Mutating a minibinder against bis(5'-adenosyl)-triphosphatase

The target was vertebrate bis(5'-adenosyl)-triphosphatase, a histidine triad enzyme. The site comprised its N-terminal strands and loops, an adjoining strand, and a loop and helix near its C-terminus.

Target sequence: MSLRFGQHLIKPSVIFFRSELSFALVNRKPVVPGHVLVCPLRPANRFRELRPEEVSDLFTTVQKVASVVESHFGGTSLTISIQDGPEAGQTVKHVHVHILPRRAGDFKRNDQIYEELQDHDKEGQDTPDKWRSEEDMEKEAAALRECF

Starting binder, 67 residues: NRLRELAREFAEEYPEDVISLLADEGAADSEEEAAELARNDPEGFVDLLASYAEEQGGPSAIFYDPN

Backbone model:
């Protein structure tokens, strides 16, 4: 099992779904409740580096995970995005798809989520007052595993 | 210390991922050298990962773990 997200080592306890070529993990700094990540197992830096079977598996997994988190977190819409490259806001060198459950009124403007995503990755790695505890992450991953 | 305990956990349970990380980030000269270290000097392997994490700014920089 791959336990890397870019330069980070990942405990299996925060992974809640795995396909043949992809995995899903809970976020330590979610922008909205249910903000999760789906990644290919191979830590490719850029989206264009993915092989066709990896792209297919990734987006099949994204579709399945998105349905589960939308339902579990009471969302009615989804924002699904990739920040591919440094000018797009990529700070972790591993393709990752953000899935964010949305609701009416969650932000003043519907596109404000993209500003929040950019700010999400700019904060220092050692700013733990904004991070969820390992226990909260593990509880969320465990709950989500039961939805598959 | 906490950083070394985390490094030990990952090095012992997920050595292949640690080997790949250390080689990709240049903390080890190659995957082969990191693997040899893991086999022949497990404490040195743990120390290398811990030293790398410290250089990157502490345990949160490398480990997806709030502690």
């Amino acid at each position: 099992m791959s336990l890397r997200f870019g330069q980070h080592l990942i405990k299996p306890s925060v992974i809640f779904f795995r396909s043949e070529l992809s995995f899903a993990l809970v976020n330590r700094k979610p922008v909205v409740p249910g903000h999760v990540l789906v990644c290919p197992l191979r830590p490719a830096n850029r989206f264009r580096e993915l092989r066709p079977e990896e792209v297919s598996d990734l987006f099949t997994t994204v579709q399945k995970v998105a349905s589960v988190v939308e339902s579990h977190f009471g969302g009615t819409s989804l924002t699904i995005s990739i920040q591919d490259g440094p000018e797009a806001g990529q700070t972790v060198k591993h393709v990752h798809v953000h899935i964010l459950p949305r609701r009416a009124g969650d932000f003043k403007r519907n596109d404000q989520i993209y500003e929040e995503l950019q700010d999400h990755d700019k904060e220092g790695q050692d700013t733990p007052d904004k991070w969820r505890s390992e226990e909260d992450m593990e509880k969320e991953a465990a709950a989500l595993r039961e939805c598959f | 210390n906490r950083l070394r305990e985390l490094a030990r956990e990952f090095a012992e349970e997920y050595p292949e991922d640690v080997i790949s990380l250390l080689a990709d980030e240049g903390a080890a000269d190659s995957e082969e050298e990191a693997a040899e270290l893991a086999r022949n000097d497990p404490e040195g392997f743990v120390d290398l990962l811990a030293s790398y994490a410290e250089e990157q700014g502490g345990p949160s920089a490398i480990f997806y773990d709030p502690n």

Every structure and every effect on binding here was computed, not measured.

At the start, binder F10, L21, L49, I62 and F63 surrounded target L9. Binder E9 and D24 formed salt bridges with target K11 and R4, respectively, while I62 and Y64 in the binder's C-terminal loop made backbone hydrogen bonds with target L9. Each design was made from the best design so far and compared with it.

1. Introduced into the binder, Y64→W and N67→E improved the predicted affinity. Tryptophan kept the tyrosine's hydrogen bonds to target L9 and V26 and its packing against I10, L25 and R28. It gave up target V14 and M137 but reached F5, H8, N27 and L37, so the larger ring probably filled this mostly hydrophobic pocket better. Binder position 67 went from no steady contact to grazing target E134 and may also have contributed. Both mutations were kept.

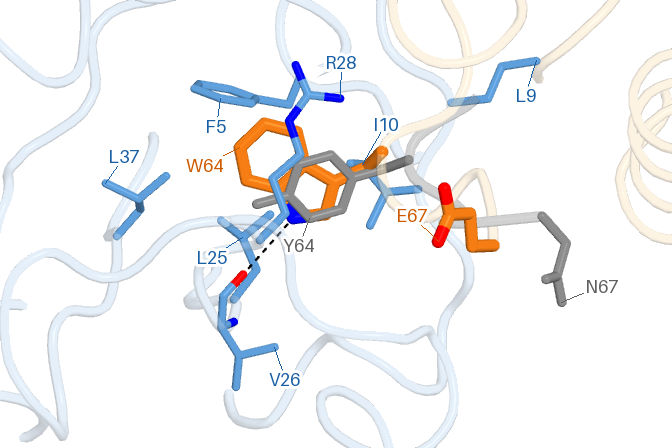
Y64→W and N67→E, with old side chains gray, new ones orange and target residues, including F5, L9, L25 and L37, blue. Throughout, dashed lines are the polar contacts of just the one model drawn; the description keeps to bonds found in a majority of the models.

2. Predicted binding strength for the D17→Y, V18→L variant was far lower than for the best design so far. In helix 2, binder D17 had hydrogen-bonded to the backbone of target L3, and V18 had lightly touched target L9. Two larger side chains may have crowded this strand, but the variant could not be placed reliably, so that remained a guess. Both were discarded.

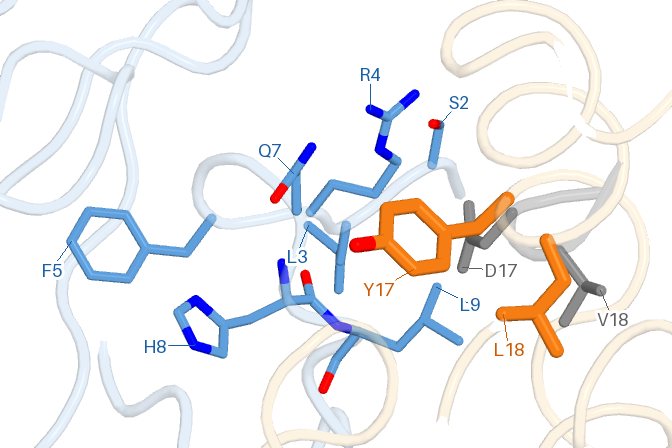
D17→Y and V18→L laid onto the earlier pose, near target S2, L3, R4 and L9.

3. Once mutated by E9→Y, E25→Y and D65→N, the binder was predicted to bind more strongly. Binder Y9 forfeited the salt bridge to target K11, while Y25 in helix 2 turned a glancing contact into packing on target G6 and Q7, with a hydrogen bond to the Q7 backbone. Binder N65 bonded to the backbone of target K11 and reached V14, and binder E67 gained hydrogen bonds to target K11 and E134. Binder E9 and D65 had both lain near target E134, so relief of charge repulsion plausibly helped. All three were carried forward.

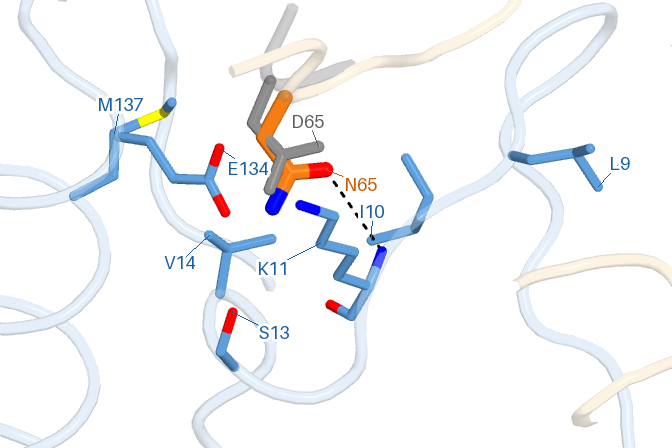
D65→N among target K11, V14 and E134.

4. Next to the best design so far, the Y14→E, D17→T variant bound better in the model. In the loop after helix 1, binder Y14 had rested on target L3 and P12; glutamate instead lay against target M1 and S2, hydrogen-bonding to the S2 backbone. Binder T17 exchanged the aspartate's contacts with target S2 and L3 for packing on R4. The pair seemed to suit the target's N-terminus, and both were retained.

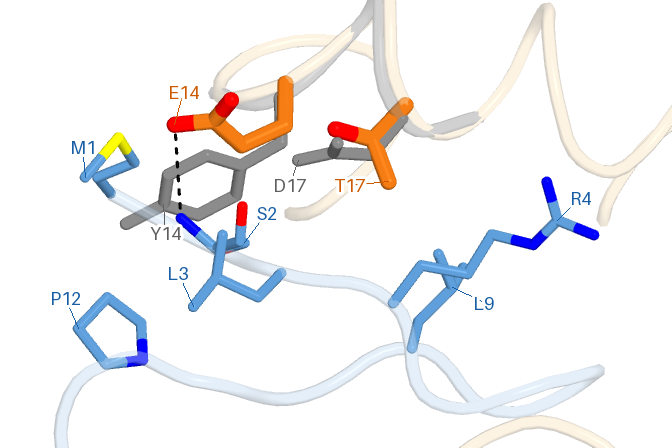
Y14→E and D17→T beside target M1, S2, L3 and R4.

5. With E13→D, the binder was expected to bind more avidly. At the end of helix 1, glutamate had made no steady contact, whereas aspartate hydrogen-bonded to both the backbone and the side chain of target S2. The charge was unchanged, so the gain probably came from a shorter side chain holding its carboxylate in a more useful place. This became the best design so far.

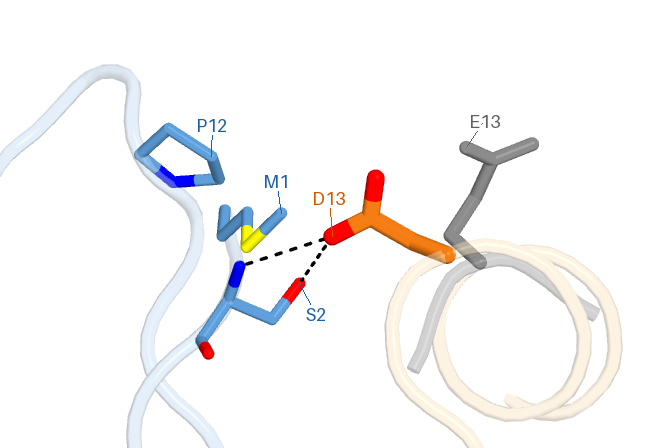
E13→D with target M1, S2 and P12.

6. Introducing L49→R and N65→S severely compromised the predicted affinity. Binder L49 in helix 4 had packed against target L9, and binder N65 against target K11, V14 and E134. No dependable pose emerged. Burying a charge in the hydrophobic cluster around target L9 was a likely cost, though it could not be separated from the serine's effect. Neither was kept.

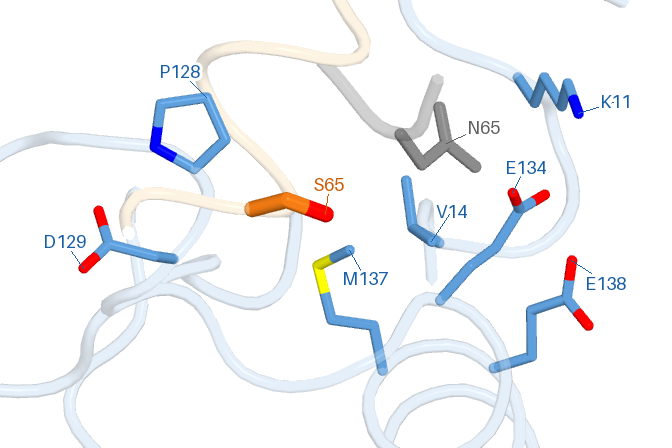
N65→S superimposed on the earlier pose, near target K11, V14 and E134.

7. Computed binding strength for the L6→Y variant was lower than for the best design so far. In helix 1, leucine had only brushed target K11, and tyrosine packed against it. Binder N65 also gained target M137, but binder E67 lost a backbone hydrogen bond to target E134. The ring may have unsettled the binder's C-terminal loop, and leucine stayed.

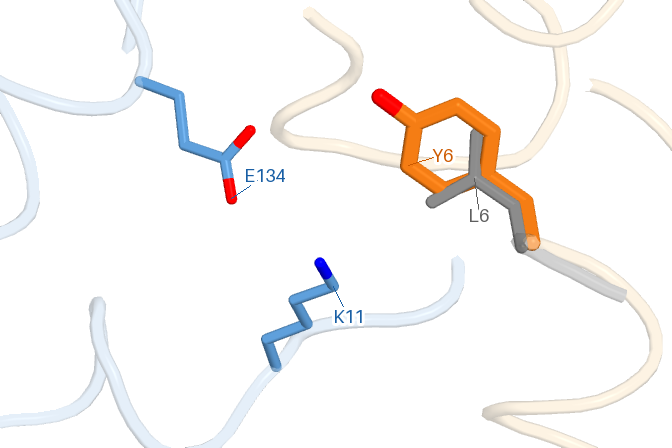
L6→Y next to target K11 and E134.

8. Mutated by Y9→V, the binder was predicted to bind less strongly. Binder Y9 had by now settled against target K11, whereas valine made no lasting contact. An aromatic ring can lie along a lysine's aliphatic stem; valine was probably too short, and it is also less comfortable in a helix. Tyrosine was retained.

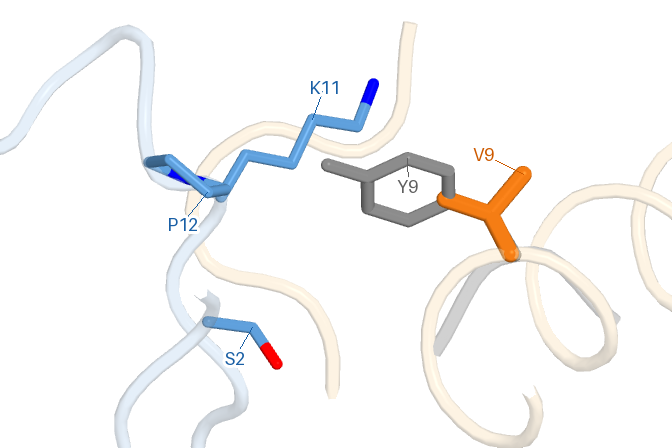
Y9→V near target S2, K11 and P12.

9. Compared with the best design so far, the S60→F variant bound about equally well in the model. Serine in the binder's C-terminal loop had touched target W131, and phenylalanine touched both W131 and P128. Extra hydrophobic contact at this edge of the site apparently bought little, and the mutation was not adopted.

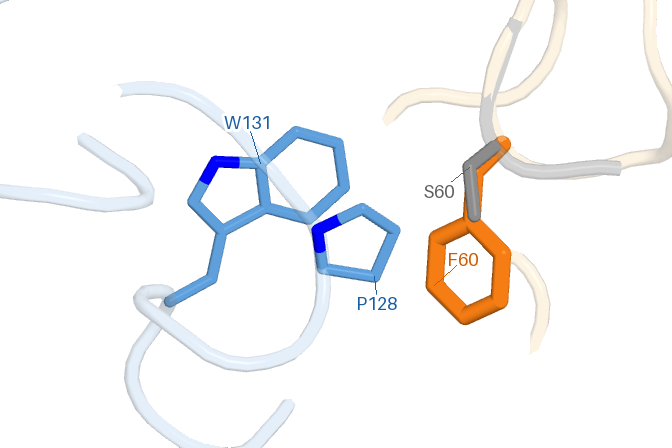
S60→F with target P128 and W131.

10. With E14→Y, the binder was expected to bind less avidly. The restored tyrosine kept contact with target M1 and S2 and added P12, but neighbouring binder D13 lost its hydrogen bonds to target S2. Those bonds seemed worth more than the added packing, so glutamate remained.

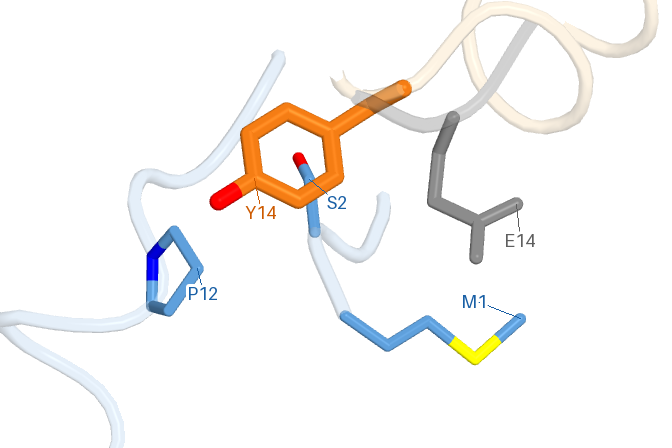
E14→Y beside target M1, S2 and P12.

11. Introduced together, A61→Q, I62→V and N65→H compromised the predicted affinity. Binder position 61 still only skimmed target Q7 and H8. The smaller valine kept the backbone bond to target L9 but no longer packed against it, and histidine lost target V14. Binder P66 gained target S133, while binder E67 lost its hydrogen bonds to target E134. The loop probably fitted less closely overall, and all three were dropped.

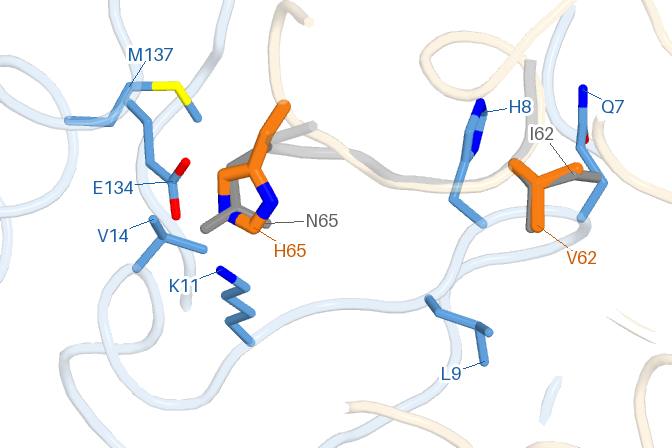
I62→V and N65→H among target L9, K11, V14 and E134.

12. Modelled binding strength for the E14→L variant fell far below that of the best design so far. Leucine lost target M1 and merely grazed S2 and L3. Binder T17 also came away from target L3, binder D24 stopped packing on target R4, and binder E67 lost a bond to target E134. Together with the tyrosine result, this suggested that the target's N-terminus preferred an acidic partner here. Leucine was rejected.

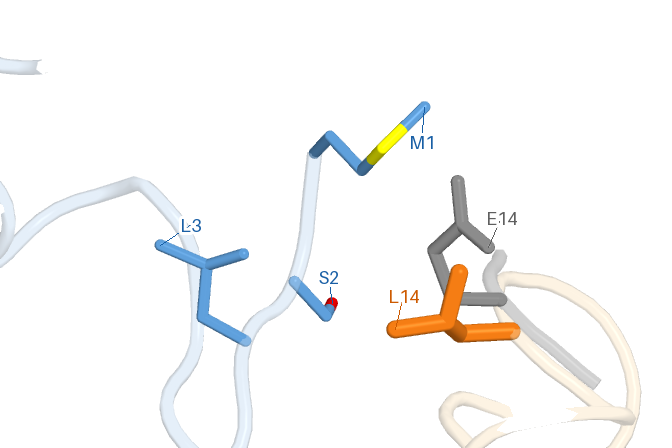
E14→L near target M1, S2 and L3.

13. Once mutated by A61→D, F63→L and E67→R, the binder was predicted to bind much less strongly. The pose shifted: binder position 63 left target L9, binder D61 and L63 just reached target R28, and the arginine met target D121 instead of E134. Despite new bonds elsewhere to target Q7, binder W64 lost its hydrogen bonds to target L9 and V26. Dislodging that anchor probably mattered, but no single mutation could be blamed, and none was kept.

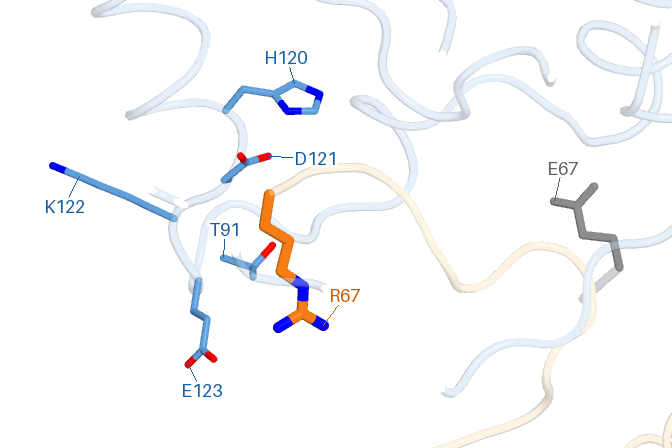
E67→R near target H120, D121 and K122, with the old binder laid onto the new pose.

14. Next to the best design so far, the E67→N variant was computed to bind about as well. Asparagine gave up the hydrogen bonds to target E134, and binder N65 traded target K11 and V14 for M137. Removing the repulsion between two glutamates may have compensated, as may a new bond from binder T17 to target S2. Binder E67 stayed, although it appeared dispensable.

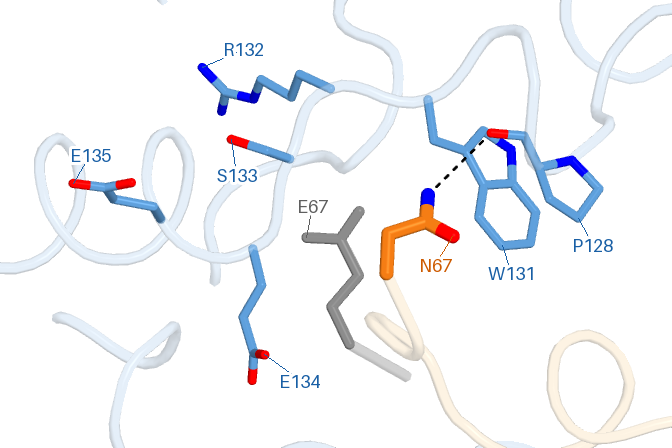
E67→N with target P128, W131 and E134.

15. With I62→L, N65→Q and E67→D, the binder was expected to bind less avidly. Like valine before it, leucine kept the backbone bond to target L9 without the packing, hinting that isoleucine's shape mattered. Glutamine made only glancing contacts around target K11 and E134, and aspartate left target E134 to brush P128. Binder W64 also lost its backbone bond to target L9. The set was discarded.

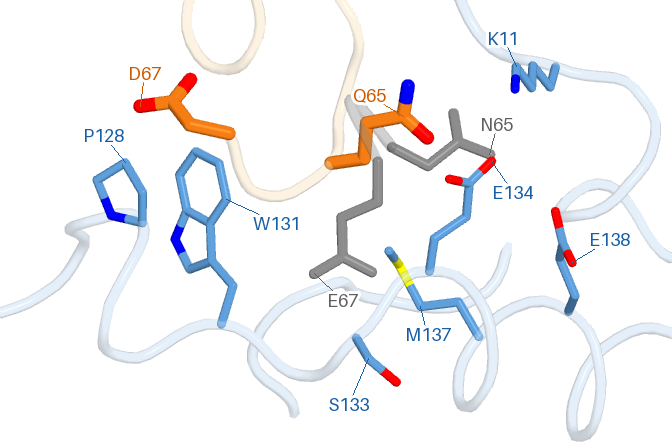
N65→Q and E67→D near target K11, P128, W131 and E134.

16. Introducing F10→Y and W64→F sharply reduced the predicted affinity. In helix 1, tyrosine kept target S2, L9 and K11 but lost I10. Binder F64 retained only target R28, losing the rest of the pocket and the hydrogen bonds to L9 and V26, while binder N65 swung from target K11 and V14 toward R28. The smaller ring, which lacks a hydrogen-bond donor, probably anchored poorly, although the new hydroxyl at position 10 may have hurt too. Neither was adopted.

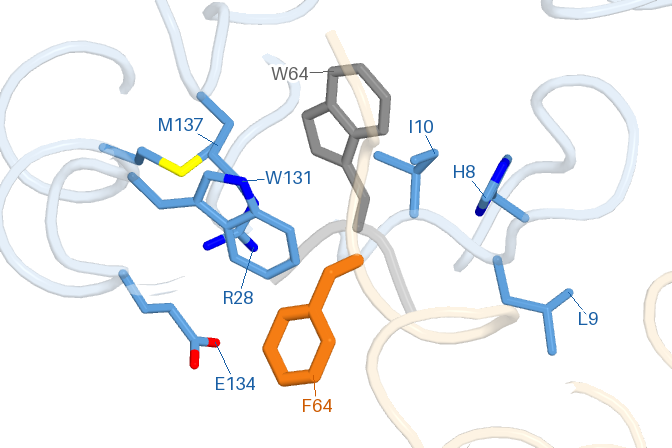
W64→F among target H8, L9, I10 and R28.

17. Predicted binding strength for the Y9→E, W64→L variant was far lower than for the best design so far. Binder position 9 lost target K11 without recovering its original salt bridge. Leucine left the pocket, making only a backbone hydrogen bond to target H8, and the pose shifted. This again suggested a need for a large ring at binder position 64, though losing Y9 had itself been costly earlier. Both were dropped.

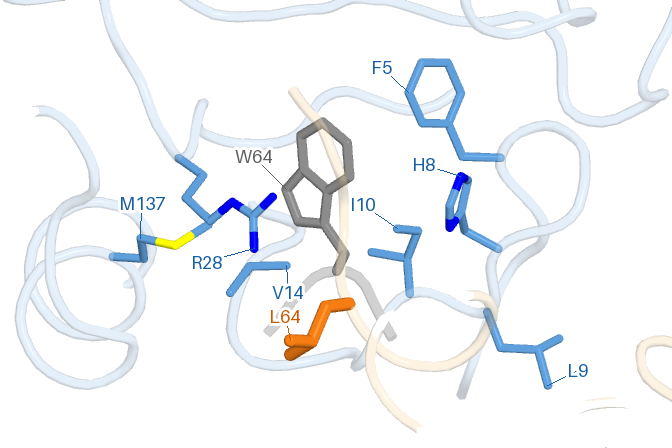
W64→L with target F5, H8, L9 and I10.

18. Mutated by V18→L, N65→H and E67→M, the binder was predicted to bind far less strongly. Binder V18 had packed against target L9, and binder N65 and E67 against target E134, but the variant gave no trustworthy pose to compare. Both designs containing V18→L ended this way, hinting at little spare room beside target L9, although that mutation was never tested alone. None was carried forward.

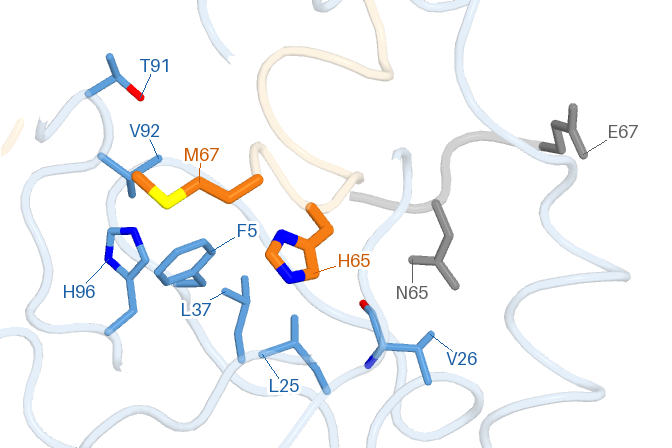
N65→H and E67→M laid onto the earlier pose, with target F5, L25, V26 and L37.

19. Compared with the best design so far, the Y9→V, N65→W variant bound much worse in the model. Valine again lost target K11. Tryptophan kept the asparagine's partners and added target E138, but binder E67 lost its hydrogen bonds to target E134, and binder L21 came off target R4. Because Y9→V alone had cost less, the bulky tryptophan probably added to the damage. Both were rejected.

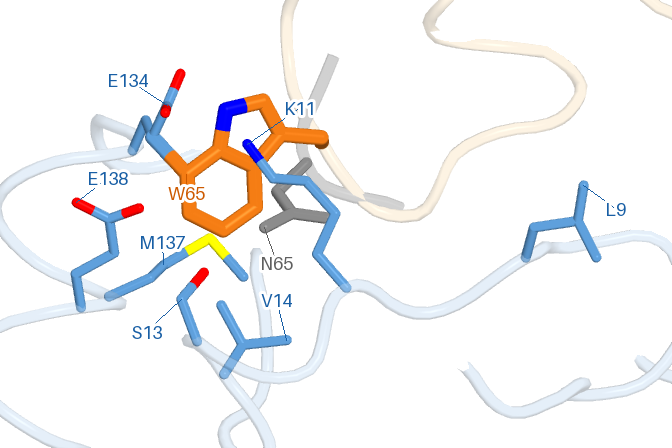
N65→W beside target K11, V14, E134 and E138.

The best design overall was design 5, carrying E9→Y, E13→D, Y14→E, D17→T, E25→Y, Y64→W, D65→N and N67→E. It was predicted to bind far better than the starting binder, with a confidently modelled interface.

Final sequence: NRLRELARYFAEDEPETVISLLADYGAADSEEEAAELARNDPEGFVDLLASYAEEQGGPSAIFWNPE

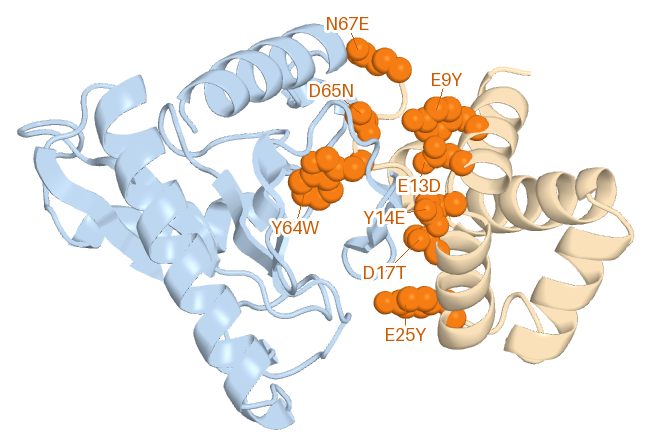
The final complex, with the target pale blue, the binder pale orange and side chains that differ from the start shown as orange spheres.

The predictions favored a binder that enclosed target L9 in closely fitting hydrophobic side chains, namely F10, V18, L21, L49, I62 and F63, and paired with its backbone through positions 62 and 64. They favored tryptophan at 64 for the pocket lined by target F5, I10, L25 and L37. At the target's N-terminus they preferred acidic binder D13 and E14, while binder T17, S20 and D24 held target R4 and binder Y25 covered target G6 and Q7. Near target K11 and E134, they favored an aromatic ring at binder position 9 and a small neutral amide at 65. Binder positions 60 and 67 tolerated the single substitutions tried.

The changes to avoid, by these predictions, were leucine or tyrosine at binder position 14, valine at 9 and tyrosine at 6. Less certainly, since they came with other mutations, so were a smaller side chain at 64, more bulk at 18 or 65, and a charge or altered shape around target L9. Added packing did not pay in the designs where existing hydrogen bonds were lost to a bulkier residue at 6, 14 or 65.